How can a small protein hold a surface that mixes greasy side chains, polar backbone and clustered charge? That is the problem posed by this leucine-rich repeat-containing protein from Flavobacteriaceae, where a loop rich in aromatics and proline lies beside strands bearing acidic residues.

Target: MKNPVLITFLIFVCSCEPNHLFKDLENQEQVFIELSKYGLEDIPKEVGQLKNAKKLEIYVDSVEGWTIYPPLSAMDQYIDEPPFRTIPSELLELEGLEQLTLYDLDIKTLPEDLYRLQNLEYLDLSMNKLTVSKEIAKLNKLRKLKCVELFGNRINKLELEKWRKENPNLQIRYGDE

Starting 68-residue minibinder: MPFADLSDLNFKDLEAALAFLREVVEEAGARIVEVKPVGDRIDVTVKSPDGPPEIFYLIPNRAFHRRR

Co-folded model of the target and the binder:
């Protein structure tokens, strides 16, 4: 029973059809994804199916209420616990995106190829686990970026004020108003 | 430090969040000196006897504002 061609054929047939997890959203220009409604723990690679999206928002669930967030001076006392989510490379295929919001998703690092989102004008990364100073170089490669929302991440105030001074056309929002 | 743990709590409405923060602030010997709306959040400036003013942020859960 040494016929690898049959096994190979069955594997290819089983993998020919992509998963259309977001079929109902594929024609939308403004897309809102609640991960818990899909039973998802992570941002799925199927977000790459959203080829018409200009505005994409991803969040875990809809929980009514309010949160108290401490002063920036208290952030050094936090210990961030894994697991952390990542931005899948398939999201970066959505080169037509103009607005991206990834709320409270436990994201610790931005992908090195974030620059592929060359039409991005608005990026909201609020309430994640970023050490923002380590991500500035990646964010600076977003040539059309007009506003970045960074509230609720780890902020070094002196480094962010230097960043603002070096980038006067970028609105950098981190809670200092 | 109790302030560092506040972000793990969820409050049903703004009144509950503010009442809890006021209680924590007063128990620490500090006082609220300003409550200021900033967009969708509320900035609460707190002054302790021994330090500069600090700002606590009351944040509506984001998904609540994004239901469509």
């Amino acid at each position: 029973m040494k016929n690898p061609v049959l096994i190979t054929f069955l594997i290819f047939v089983c993998s020919c059809e992509p998963n259309h997890l977001f079929k109902d959203l594929e024609n939308q220009e403004q897309v809102f994804i609640e991960l818990s409604k899909y039973g998802l723990e992570d941002i799925p690679k199927e977000v790459g199916q959203l080829k018409n999206a200009k505005k994409l928002e991803i969040y875990v669930d809809s929980v009514e209420g309010w949160t108290i967030y401490p002063p920036l001076s208290a952030m050094d006392q936090y210990i961030d616990e894994p697991p952390f989510r990542t931005i899948p490379s398939e999201l970066l295929e959505l080169e037509g995106l103009e607005q991206l919001t990834l709320y409270d998703l436990d994201i610790k690092t931005l992908p090195e190829d974030l620059y592929r989102l060359q039409n991005l004008e608005y990026l909201d990364l609020s309430m994640n686990k970023l050490t923002v100073s380590k991500e500035i170089a990646k964010l600076n490669k977003l040539r059309k970026l007009k506003c970045v929302e960074l509230f609720g991440n780890r902020i070094n105030k002196l480094e962010l004020e230097k960043w603002r001074k070096e980038n006067p056309n970028l609105q950098i929002r981190y809670g200092d108003e | 430090m109790p302030f560092a743990d506040l972000s793990d709590l969820n409050f049903k409405d703004l009144e509950a969040a503010l009442a809890f923060l006021r209680e924590v602030v007063e128990e620490a010997g500090a006082r609220i000196v300003e409550v200021k709306p900033v967009g969708d959040r509320i900035d609460v400036t707190v002054k302790s006897p021994d330090g500069p003013p600090e700002i606590f942020y009351l944040i509506p859960n984001r998904a609540f504002h994004r239901r469509r």

All structures and binding outcomes here come from computation, not experiment. Each trial modifies the best design so far, called the parent, and every change is in the binder.

## Trial 1

Where does Leu6Glu + Lys12Ala stand relative to the parent?

Result: About level in predicted binding, so the parent stays.

Loop residue 6 trades packing against target Ile68 for a salt bridge to target Lys129, while approaching the target's negative Asp106. These effects may cancel. Residue 12 only grazes the target in either form.

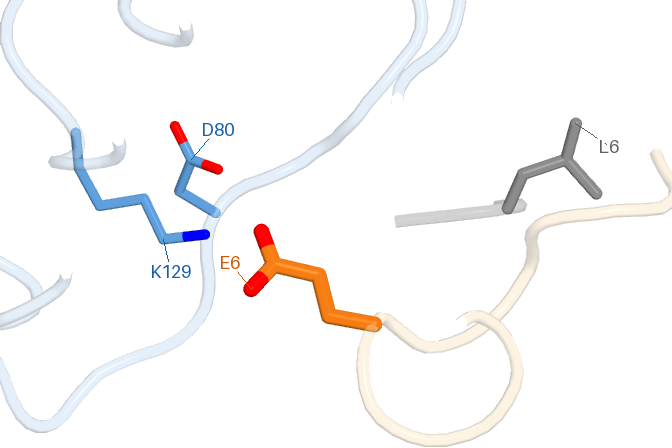
Leu6Glu, with the old side chain (gray) overlaid on the new pose (orange), near target Asp80 and Lys129 (blue). The close-ups each come from a single predicted structure, whose polar contacts are dashed; only those that persist from model to model count as bonds in the text.

## Trial 2

How should Asp13Glu + Ala63Glu rank against the parent?

Result: Roughly equal in the prediction, and neither is kept.

In the second helix, residue 63 shifts from target Ser62 to target Glu64, finding new packing but meeting a like charge. Loop residue 13 remains at the fringe of target Trp66.

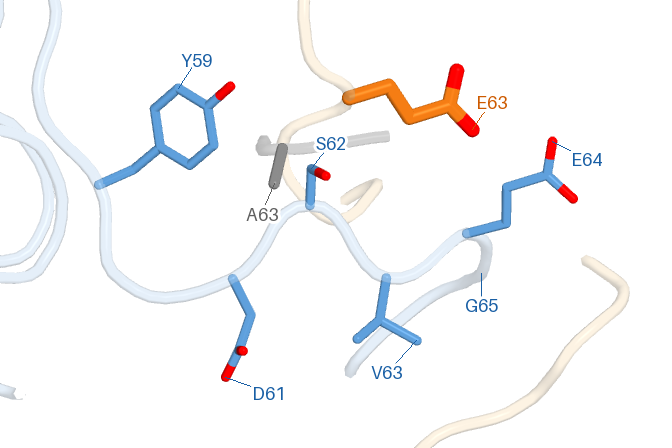
Ala63Glu beside target Ser62, Val63 and Glu64.

## Trial 3

Would Leu9Phe + Phe64Leu strengthen the binder's grip?

Result: No, modelled binding hardly moves, and the parent stands.

Loop residue 9 only brushes target Trp66 and Thr67, even with a ring, and helix residue 64 has no lasting partner either way. Binder Arg67 loses its salt bridge to target Glu64 at no evident cost.

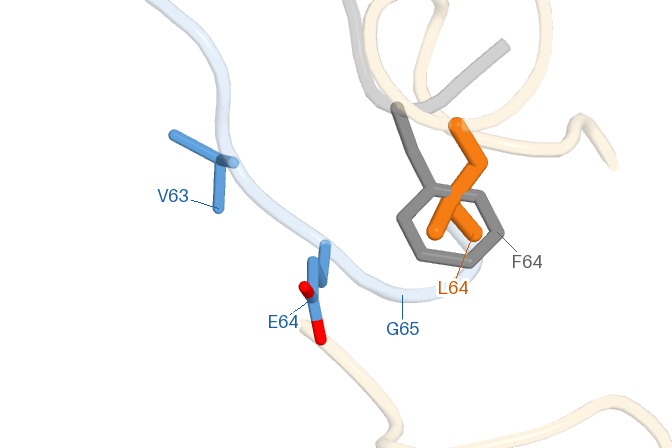
Phe64Leu near target Val63, Glu64 and Gly65.

## Trial 4

Does Arg41Tyr + Ile59Leu weaken binding?

Result: No, predicted binding looks unaffected. The parent remains.

Tyrosine in the second strand gives up arginine's salt bridge to target Glu177, suggesting that this pair contributes little. In the third strand, Leu59 preserves both the backbone hydrogen bond to target Thr67 and the packing against target Phe151.

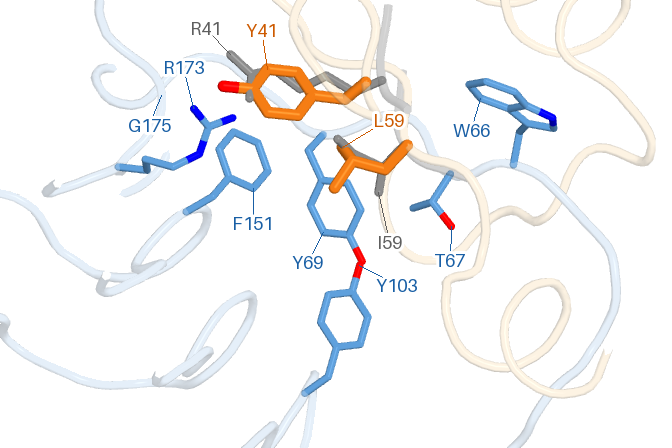
Arg41Tyr + Ile59Leu with target Thr67, Phe151 and Gly175.

## Trial 5

In which direction does Ile59Leu + Phe64Gln push binding?

Result: Neither way appreciably, as computed, so both are set aside.

Binder Leu59 adds contact with target Tyr69 while binder Tyr57 loses its own, so packing may simply be redistributed. Binder Gln64 only skims target Glu64.

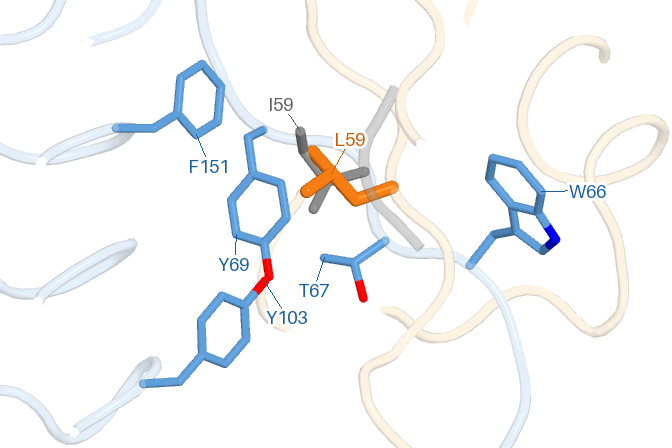
Ile59Leu among target Thr67, Tyr69 and Phe151.

## Trial 6

Where does Ile59Leu + Pro60Tyr + Arg62Met + Phe64Tyr place the binder?

Result: About even with the parent in predicted binding. Nothing carries forward.

Both new tyrosines hydrogen-bond to target Glu64. In the second helix, Met62 still lies against target Tyr103 but cannot replace arginine's salt bridge to target Asp124. Gains and losses may balance, or each may be small.

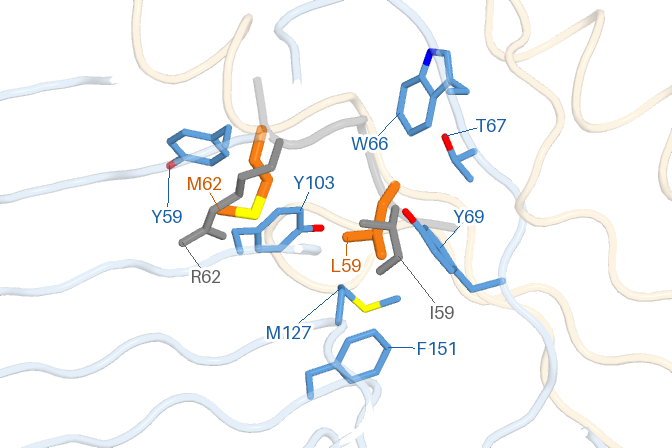
Ile59Leu + Arg62Met with target Tyr69, Tyr103 and Phe151.

## Trial 7

How does Ala4Tyr + Arg68Gln rank against the parent?

Result: Above it in predicted binding, making this the new parent.

The changed loop residues offer no clear explanation: residue 4 loses its hydrogen bond and most of its contact with target Tyr78, and residue 68 stays unengaged. Elsewhere, binder Ile59 reaches target Met127 and binder Asn61 bonds to the backbone of target Asp61, which may help.

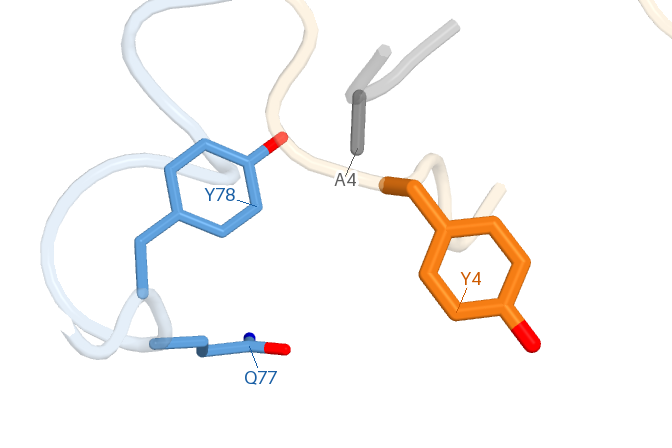
Ala4Tyr beside target Gln77 and Tyr78.

## Trial 8

Would Asp13Ser + Tyr57Leu tighten the grip?

Result: No, the modelled grip is far weaker, and both are dropped.

In the third strand, Leu57 keeps the backbone bond to target Tyr69 and contact with target Phe151, but no longer packs against that tyrosine. Since residue 13 stays peripheral, losing the broad aromatic ring is the likelier cause, though it is not tested alone.

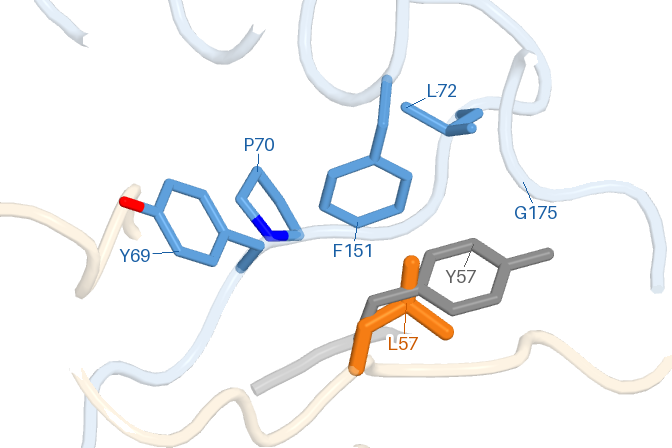
Tyr57Leu among target Tyr69, Leu72 and Phe151.

## Trial 9

Does Phe11Leu + Pro60Met weaken binding?

Result: Yes, predicted binding falls, so the parent stays.

Loop residue 11 keeps its backbone bond to target Trp66 but stops packing against it, while strand residue 60 still touches it. That same packing disappears harmlessly in trials 1 and 2, so it is an incomplete explanation. Losing proline's rigidity may contribute, although trial 6 tolerates that.

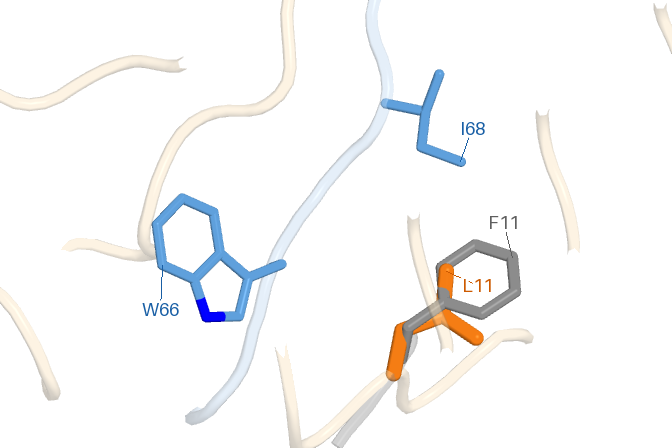
Phe11Leu near target Trp66 and Ile68, with the old binder overlaid on the new pose.

## Trial 10

Which way does Phe20Arg + Ile55Thr + Ile59Leu + His65Leu push binding?

Result: Upward in the prediction, and all four enter the parent.

Helix residues Arg20 and Leu65 make no stable target contact, strand residue 55 remains marginal, and Leu59 repeats isoleucine's contacts. The binder's N-terminus newly meets target Ser73, Ala74 and Gln77. The benefit may be indirect, and no single change can claim it.

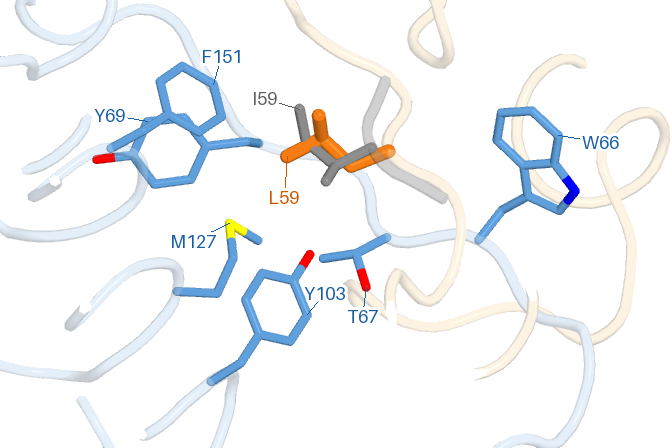
Ile59Leu with target Thr67, Met127 and Phe151.

## Trial 11

Where does Leu9Glu + Arg62Pro stand against the parent?

Result: About level in computed binding, so neither is adopted.

Loop residue 9 loses a backbone bond to target Ile68. Binder Pro62 gives up the salt bridge to target Asp124 but still rests against target Tyr59 and Tyr103. As with methionine earlier, the charge appears dispensable.

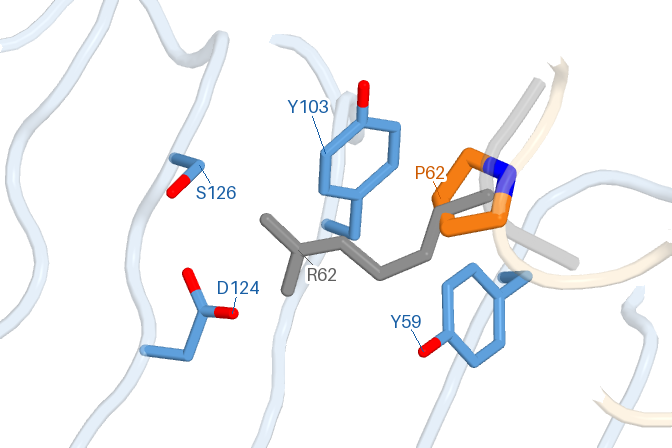
Arg62Pro near target Tyr59, Tyr103 and Asp124.

## Trial 12

How should Glu54Gln + Phe64Arg be ranked?

Result: Far below the parent in predicted binding. Both are discarded.

Strand residue 54 keeps its contacts with target Pro71 and Ser73. In this parent, binder Phe64 lies along target Ser62, Val63 and Glu64, and arginine abandons that patch. This could explain why replacements are tolerated earlier, when the ring is unengaged, though the lost charge at 54 may also matter.

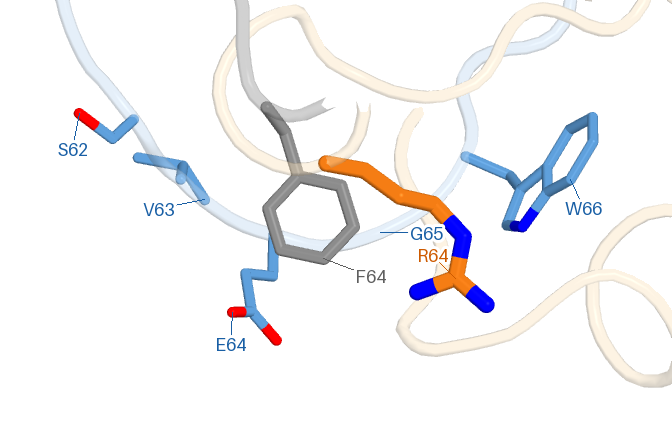
Phe64Arg beside the target loop from Ser62 to Trp66.

## Trial 13

Would Leu6Glu + Leu58Met + Leu59Ala + Pro60Ile strengthen the grip?

Result: No, it is predicted to weaken greatly, and the parent holds.

In the binder's third strand, Ala59 keeps its backbone bond but is too short to reach target Met127 and Phe151. Met58 loses target Trp66, which Ile60 still touches, and binder Glu6 leaves target Ile68 and Tyr78. The combined loss of hydrophobic packing is a plausible cause.

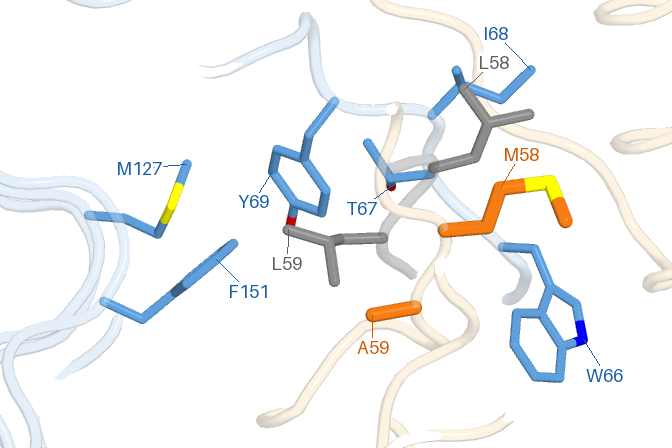
Leu58Met + Leu59Ala with target Trp66, Ile68, Met127 and Phe151.

## Trial 14

Does Asp13Thr + Phe56Tyr weaken binding?

Result: No, modelled binding strengthens, and this becomes the parent.

In the third strand, Tyr56 retains the ring's contacts with target Pro70 and Pro71 and adds target Ile68. Binder Phe3 also settles against target Pro70, Ala74 and Tyr78, while residue 13 stays peripheral. Aromatic faces suit proline rings, so fuller packing may be responsible, but neither change is isolated.

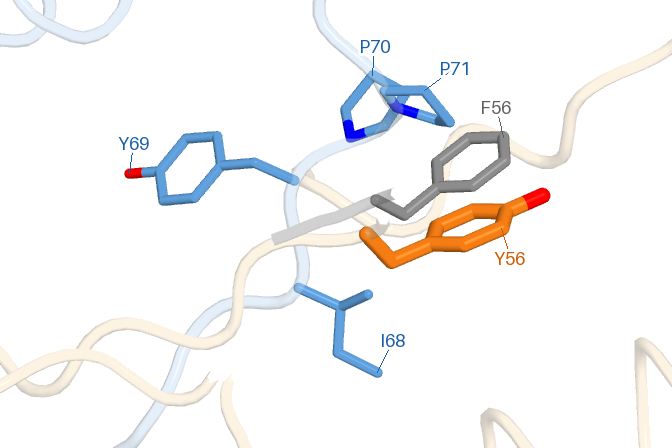
Phe56Tyr beside target Ile68, Pro70 and Pro71.

## Trial 15

In which direction does Asn10Val + Thr55Ile + Arg62Pro + Ala63Gly move binding?

Result: Sharply downward in the prediction, so none is kept.

Loop residue 10 loses its hydrogen bond to the backbone of target Glu64, and binder Gly63 surrenders packing against target Phe32, Tyr59 and Ser62. Residue 55 remains marginal. Proline at 62 is tolerated in trial 11, but a neighbouring glycine may unsettle the helix.

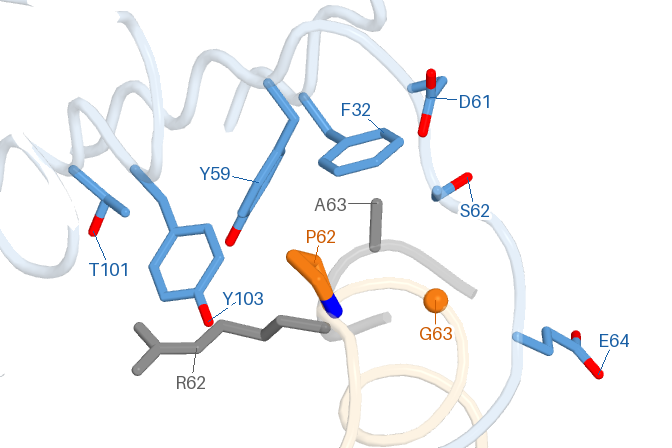
Arg62Pro + Ala63Gly with target Phe32, Tyr59, Ser62 and Tyr103.

## What this target wants

The best design comes from trial 14 and is predicted to bind far better than the start. It carries Ala4Tyr + Asp13Thr + Phe20Arg + Ile55Thr + Phe56Tyr + Ile59Leu + His65Leu + Arg68Gln.

Final sequence: MPFYDLSDLNFKTLEAALARLREVVEEAGARIVEVKPVGDRIDVTVKSPDGPPETYYLLPNRAFLRRQ

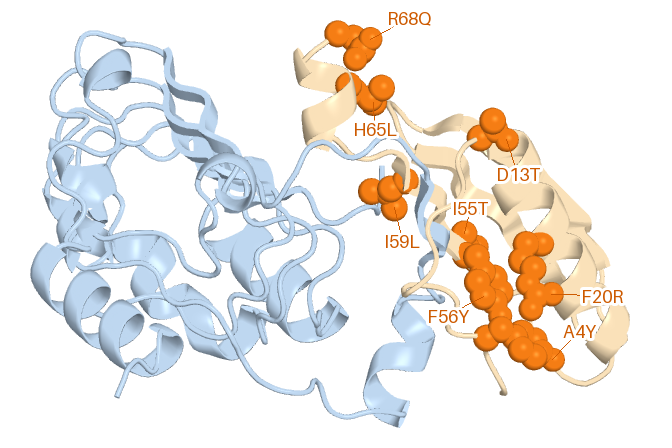
The final complex, with the target pale blue, the binder pale orange and side chains differing from the start as orange spheres.

The predictions favor backbone pairing from binder positions 7, 11, 57, 59 and 61 to the target loop between Gly65 and Tyr69, surrounded by hydrophobic packing. On the binder, that means aromatics at 11 and 57, tyrosine at 56, leucine at 58, and leucine or isoleucine at 59. The preferred second helix has alanine at 63 and phenylalanine at 64, while asparagines at 10 and 61 supply side-chain hydrogen bonds.

Because changes come in groups, these preferences are inferences. The predictions discourage shrinking the third strand's hydrophobic side chains, pairing proline with glycine in the second helix, or replacing an engaged Phe64 with arginine. Salt bridges from binder positions 41 and 62 appear optional.